Substitutions in a minibinder against cytochrome c oxidase assembly factor 4-like

The target was mitochondrial cytochrome c oxidase assembly factor 4-like, from Percomorphaceae.

Target sequence: MASPSPHDRSRKDDEDDPVEQMISRTGCAELHYAVQDCMAEHQDWRVCQTQVQAFKDCMMNFQNRRKEQLKKQQVSTDSAAR

Starting binder sequence: SPERERMMIILNERVVTYALINGLLVEEALREVIAMTKSEEERELLRMIRGSPPYDQALEMLDAERQ

In silico complex, binder last:
Amino acid sequence: MASPSPHDRSRKDDEDDPVEQMISRTGCAELHYAVQDCMAEHQDWRVCQTQVQAFKDCMMNFQNRRKEQLKKQQVSTDSAAR
Amino acid sequence: SPERERMMIILNERVVTYALINGLLVEEALREVIAMTKSEEERELLRMIRGSPPYDQALEMLDAERQ
Repeated sequence: MASPSPHDRSRKDDEDDPVEQMISRTGCAELHYAVQDCMAEHQDWRVCQTQVQAFKDCMMNFQNRRKEQLKKQQVSTDSAAR
Repeated sequence: SPERERMMIILNERVVTYALINGLLVEEALREVIAMTKSEEERELLRMIRGSPPYDQALEMLDAERQ
């Protein structure tokens, strides 16, 4: 039933690549790769604006969540501090 | 070569994503990614990105949002 994938990252073969790990942690990796694939085919960001915009939106949401988590983490750490 | 061109596109997208993750200008992200890169081949390609059309397009796109 499952189709074989040309990219098998379940083994973390890219563990030596810290930027790849950062991208995966955003939750936006699929969109990042979609932009890569479109740019590799067309070599023109204007052709790929749909993918680029979706990726930018995802990344903005990630940044907002991270900023909110850091604020709550800072407060929780102060409360739990020795 | 077509392989180099594709790799430069991939590296350019990594720089863009790195800039967005860290809230950096594209030029700052490029410098940091170069510093993090240990492969001499990838460092050479990253230096060649500067001034290329995909890199300039990224500058225009991200810097326009910061006007």

All structures and binding outcomes here were computed, and none was measured.

The first mutant was E5->L/R6->G/E13->M, all in binder helix 1. E5 had grazed target Q43, R6 had rested on target A40, and E13 had lain against target V35 and Q36. The predicted affinity declined from that of the starting design. M13 reached target H32, V35 and F55, but G6 kept no steady contact, binder I9 lost target A40 and Q43, and binder T17 lost its hydrogen bond to target H32. Glycine may have loosened the helix, although no substitution was tested alone.

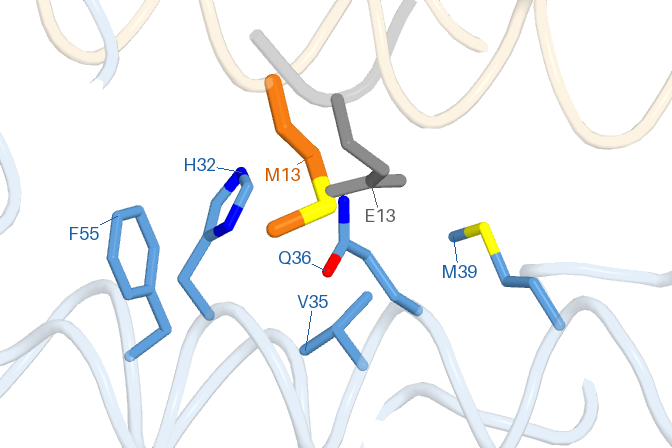
E13->M near target H32, V35 and F55, with the old side chain gray, the new one orange and target residues blue. In every panel, a dashed line is a polar contact in that particular model; only those that persist from model to model count as bonds in the text.

Next came L20->M/Q57->S/E65->H. In helix 1, L20 had touched target F55, M59 and Q63; in helix 4, Q57 had met target W45 and E65 had formed a salt bridge with target K56. This mutant roughly matched the starting design in modelled binding and was set aside. M20 and S57 preserved the hydrophobic contacts, while H65 only brushed K56, suggesting that the salt bridge was dispensable.

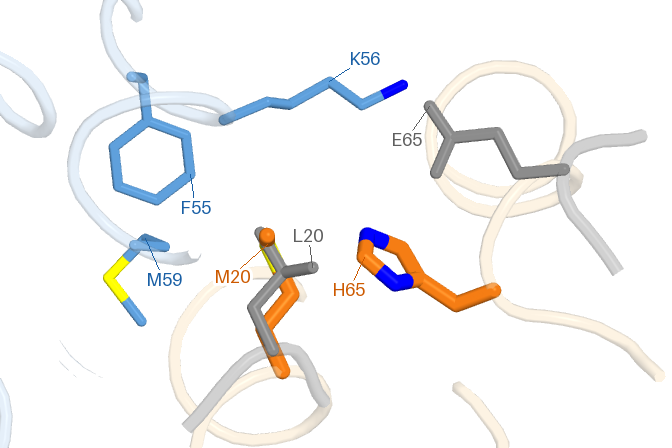
L20->M and E65->H beside target F55, K56 and M59.

E65->L alone replaced the glutamate paired with target K56. It was a predicted gain for binding and became the current lead. L65 lay against target F55 and K56, binder M36 gained target V19, and binder Q57 gained target M39 and a hydrogen bond to the target's Q43 backbone. Covering an aromatic ring and the aliphatic part of a lysine was probably worth more than an ion pair competing with water.

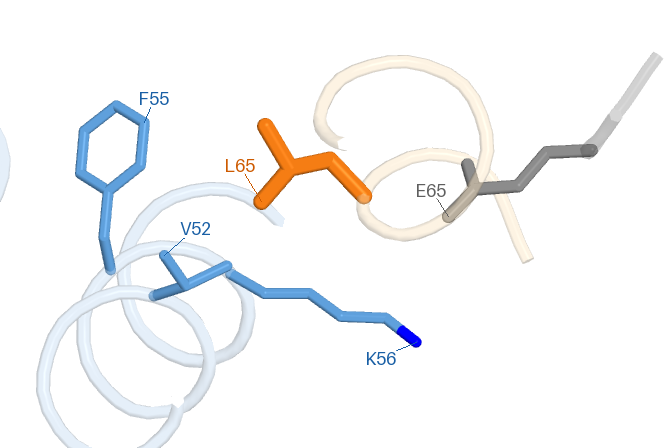
E65->L near target V52, F55 and K56, with the old binder laid onto the new pose.

L65->Q put an amide where leucine had covered target F55 and K56. By prediction, it seemed to hurt binding relative to the current lead. Q65 merely grazed target M60, and binder Q57 lost target M39, Q43 and D44. Removing the negative charge was apparently not enough, which pointed to leucine's hydrophobic surface as the useful feature.

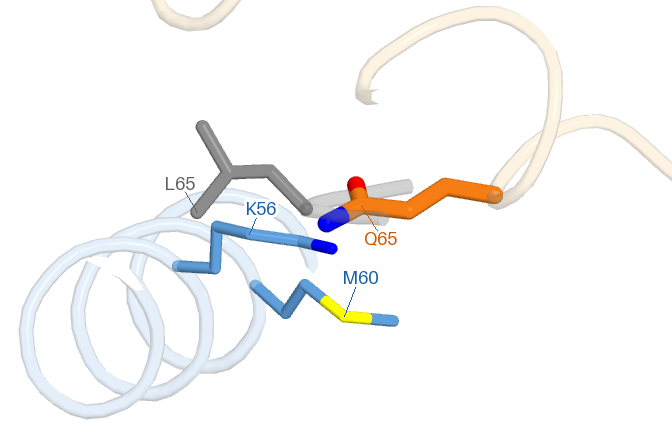
L65->Q near target K56 and M60, with the old binder laid onto the new pose.

R6->L/I10->S/R14->Y altered one face of helix 1. R6 had touched target A40, I10 had touched target Q36, and R14 had lain over target V19 while forming salt bridges with target D17 and E20. In silico, the set was expected to lower affinity sharply. The binder could not be placed reliably. Losing the charge that complemented the target's acidic patch was a plausible cause, but the other changes could have contributed.

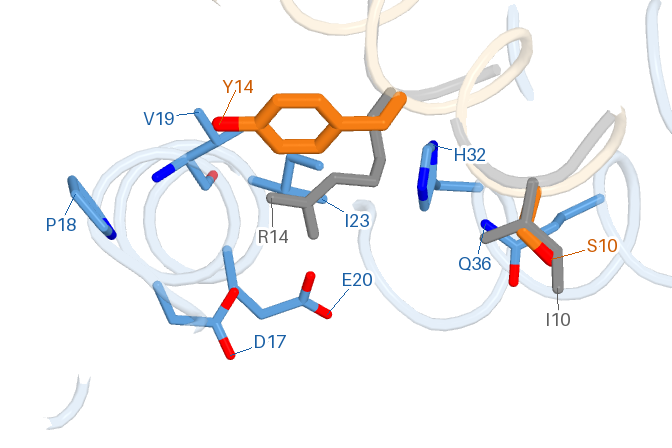
R14->Y and I10->S, laid onto the earlier pose, near target D17, V19, E20 and Q36.

R6->T/R14->M replaced the arginines at target A40 and at target D17, V19 and E20, while keeping binder I10. The mutant was predicted to be far less able to bind than the current lead, and it had no dependable pose. Methionine can mimic arginine's aliphatic stem but not its charge, again suggesting a need for the salt bridges, though binder R6 had changed too.

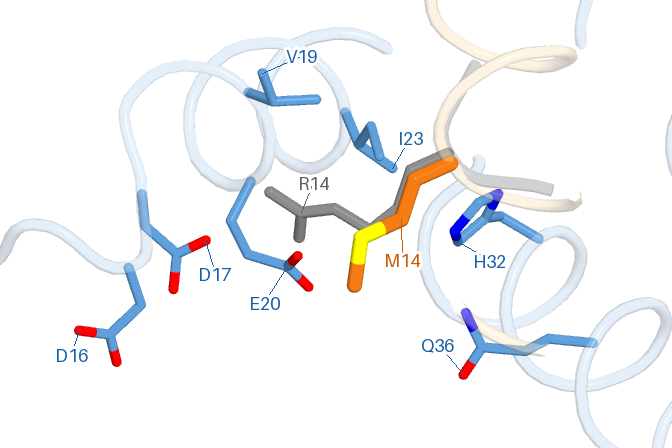
R14->M, laid onto the earlier pose, near target D17, V19 and E20.

In T17->Y/Q67->S, the helix 1 threonine had nestled against target I23 and F55 and hydrogen-bonded to target H32, while the terminal Q67 had brushed target K56. Computed affinity fell far below that of the current lead. Y17 kept those neighbours and added target V35, and S67 made a backbone hydrogen bond with K56, but binder I21 lost target T26 and R66. The bulky ring may have displaced the end of the helix, so added local contact was a poor guide.

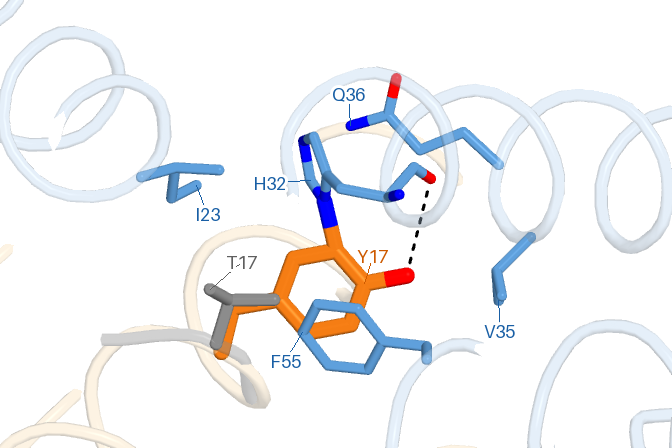
T17->Y among target I23, H32, V35 and F55.

L65->D placed a short acid where leucine had met target F55 and K56. This mutant underperformed the current lead in predicted binding. D65 formed a salt bridge with K56 but left F55, and binder Q57 lost target M39, Q43 and D44. As with glutamate, charge pairing seemed a poor exchange for hydrophobic packing.

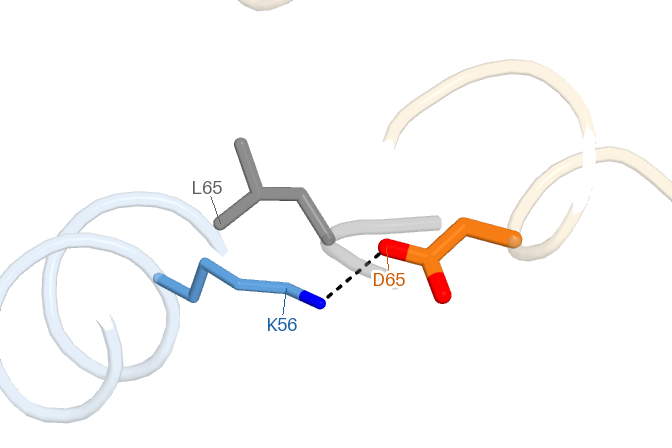
L65->D beside target K56, with the old binder laid onto the new pose.

N22->V/L65->Y changed a helix 1 asparagine that had skimmed target M22, along with the leucine on target F55 and K56. The pair was a large predicted loss for binding. No trustworthy arrangement of the complex emerged. Tyrosine may have been too large for the site, or the branched valine may have disturbed helix 1; no contacts were available to decide.

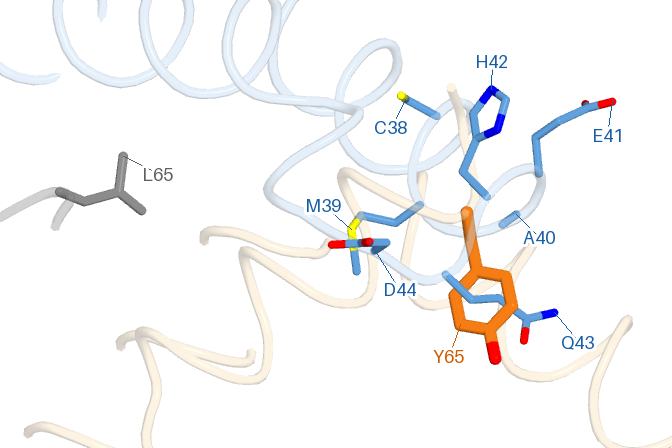
L65->Y, laid onto the earlier pose, with target residues C38 through D44.

I21->E changed a helix 1 residue that had sat among target M22, I23 and T26, with a backbone hydrogen bond to target R66. In the model, it seemed to hurt binding severely, and the binder's position became uncertain. Since this substitution came alone, the effect belonged to position 21. The likely reason was the cost of stripping water from a carboxylate in a largely nonpolar site.

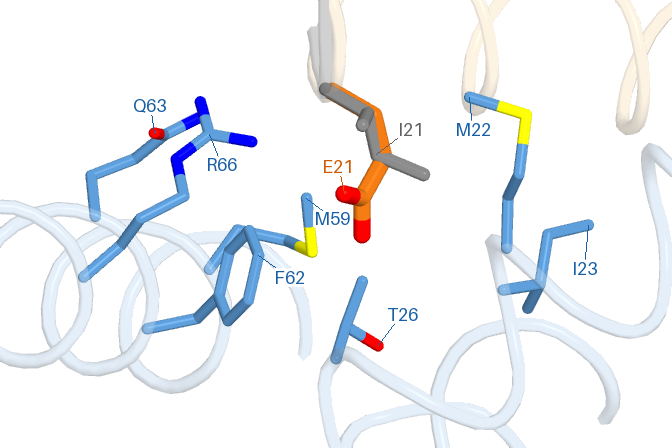
I21->E, laid onto the earlier pose, near target M22, I23, T26 and M59.

E5->P/I10->V/L20->P followed. E5 had grazed target Q43, I10 had met target Q36, and L20 had touched target F55, M59 and Q63. By computation, these substitutions were expected to lower affinity greatly. No reliable pose remained. Proline lacks the amide hydrogen needed for helical hydrogen bonding, so the prolines, especially P20, probably distorted helix 1.

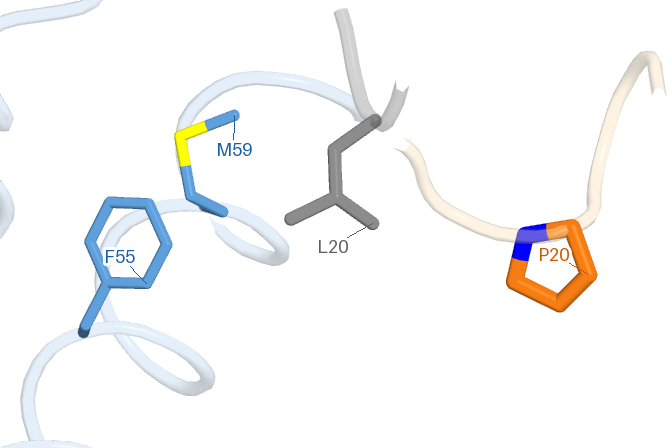
L20->P, laid onto the earlier pose, beside target F55 and M59.

I9->V/L20->Y shortened the helix 1 residue on target M39, A40 and Q43 and enlarged the one by target F55, M59 and Q63. The mutant was predicted to be far better able to bind, and it became the current lead, with L65 retained. V9 kept the same partners, Y20 lay along target M59 and Q63, and binder loop residue K38 gained a salt bridge with target D16. The ring plausibly suited this partly polar surface, but neither substitution was isolated.

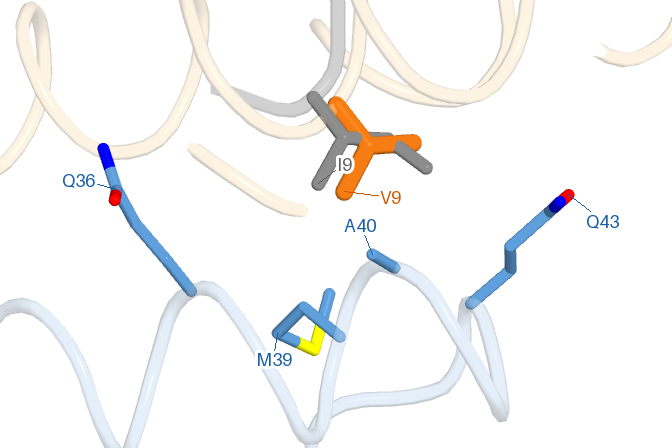
I9->V near target M39, A40 and Q43.

In Y20->T/I21->Q/V33->Y, Y20 had covered target M59 and Q63, I21 had contacted target M22, I23, T26 and M59, and V33 in helix 2 had brushed target V19. Predicted affinity dropped steeply from that of the current lead. The complex could not be modelled with confidence. A polar residue at position 21 echoed I21->E, although losing the ring at 20 or adding bulk at 33 may also have mattered.

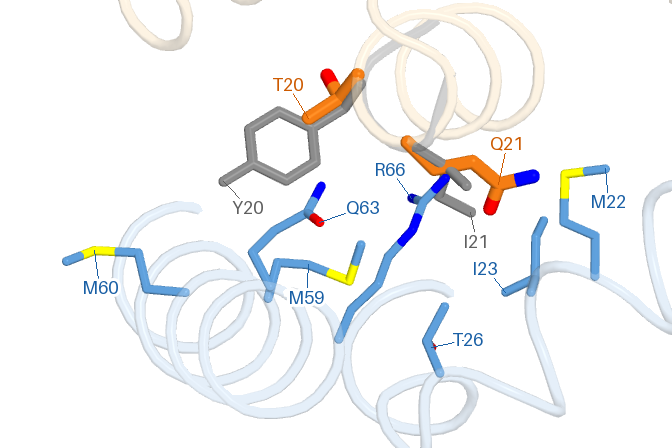
I21->Q and Y20->T, laid onto the earlier pose, near target M22, T26, M59 and Q63.

V9->I/R14->N/Q57->N spanned helices 1 and 4. V9 had touched target M39, A40 and Q43, R14 had paired with target D17 and E20, and Q57 had met target M39 and the target's W45 backbone. This mutant fell far short of the current lead in modelled binding, with no settled pose. Isoleucine had been tolerated at position 9 before, whereas every mutant lacking R14 had fared badly. That implicated the arginine, though it was never changed alone.

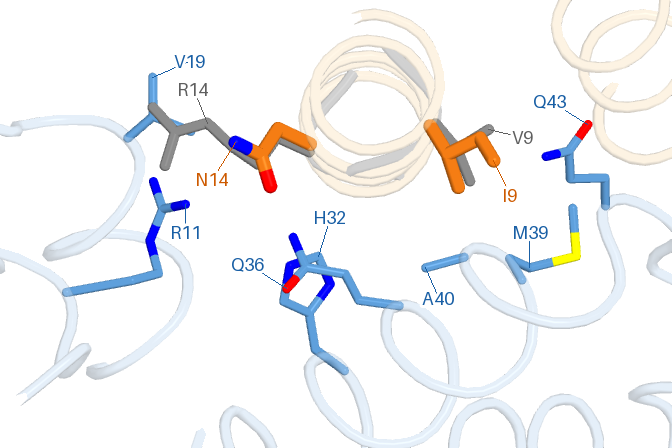
R14->N and V9->I, laid onto the earlier pose, near target V19, M39, A40 and Q43.

Y20->L/E40->P replaced the tyrosine on target M59 and Q63 and a helix 3 glutamate with no lasting target contact. It was a predicted loss for binding. L20 kept M59 and made a backbone hydrogen bond with Q63, while P40 remained unengaged. The result fitted a benefit from the ring lying on Q63, but proline could also have affected the binder's fold.

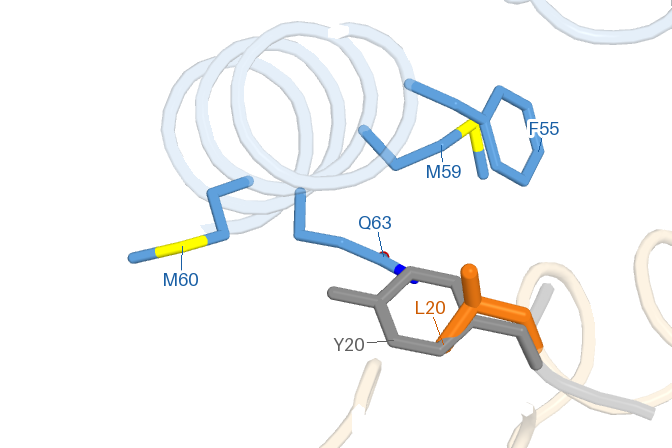
Y20->L near target F55, M59 and Q63.

E13->S/E60->Y removed two acids. E13 had rested against target Q36 and M39, and E60 in helix 4 had hydrogen-bonded to target W45 and formed a salt bridge with target R46. In the prediction, the pair seemed to hurt binding greatly. S13 hydrogen-bonded to Q36 but no longer reached M39, Y60 kept only packing against W45, and binder K38 lost target D16. Either the shorter reach at 13 or the missing polar bonds at 60 could have been responsible.

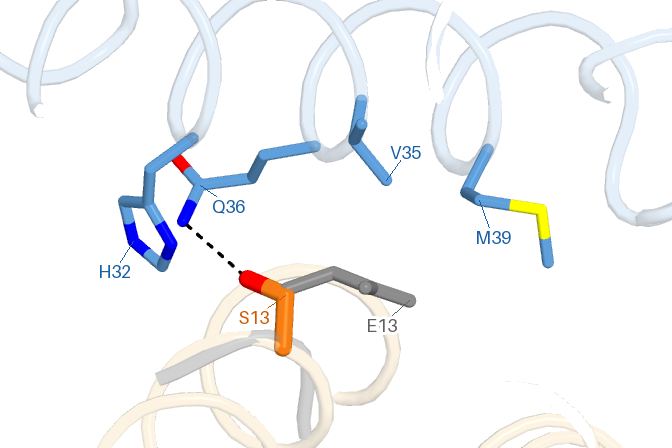
E13->S near target H32, V35, Q36 and M39.

R6->M/V9->Y/E13->M made helix 1 more hydrophobic. R6 had touched target A40, V9 target M39, A40 and Q43, and E13 target Q36 and M39. In silico, the set was expected to raise affinity, and it became the current lead. M6 kept A40, Y9 kept M39 and Q43, and M13 extended across target H32, V35, Q36 and F55. Methionine probably suited that largely nonpolar patch. It had also appeared in the first mutant, so any benefit apparently depended on the accompanying residues.

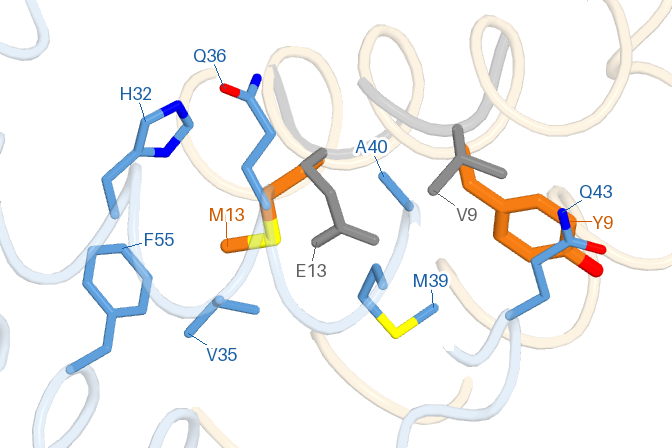
E13->M and V9->Y near target H32, V35, M39, Q43 and F55.

E5->I/M6->R/Y20->L changed residues that had, respectively, grazed target Q43, rested on target A40, and covered target M59 and Q63. The mutant was predicted to be about as able to bind as the current lead, which was kept. I5 still only brushed Q43, and L20 gave up packing on Q63, but R6 added a hydrogen bond to the A40 backbone and a salt bridge with target E41. These gains may have offset the loss of the tyrosine.

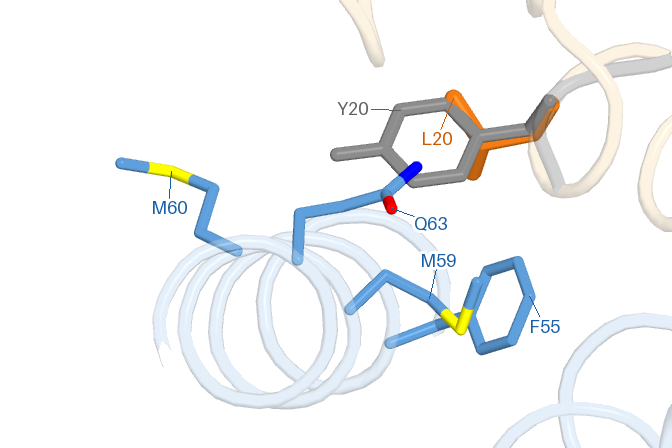
Y20->L beside target M59, M60 and Q63.

The best design overall carried R6->M/I9->Y/E13->M/L20->Y/E65->L relative to the start. It was predicted to bind far better than the starting design, with a confidently modelled interface.

Final binder sequence: SPEREMMMYILNMRVVTYAYINGLLVEEALREVIAMTKSEEERELLRMIRGSPPYDQALEMLDALRQ

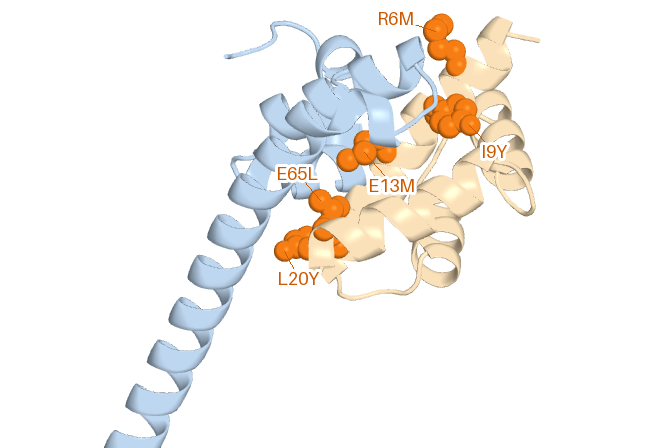
The final complex, with the target pale blue, the binder pale orange and side chains that differ from the start as orange spheres.

The predictions favored a binder that presented helices 1 and 4 to the target with mostly hydrophobic side chains. The clearest evidence came from single substitutions: binder position 21 preferred isoleucine to an acid against target M22, T26 and M59, and position 65 preferred leucine to an acid or amide against target F55 and K56.

Combined substitutions supported the other preferences less directly. They favored a positive R14 by target D17 and E20, a small T17 at target H32, a long nonpolar M13 reaching target V35 and F55, an aromatic Y20 on target M59 and Q63, and an acidic E60 by target W45 and R46. Binder position 6 accepted arginine or methionine, and position 9 accepted isoleucine, valine or tyrosine. The predictions argued against glycine or proline in helix 1, polar residues at 21 or 65, bulky rings at 17 or 65, and removal of the charge at 14.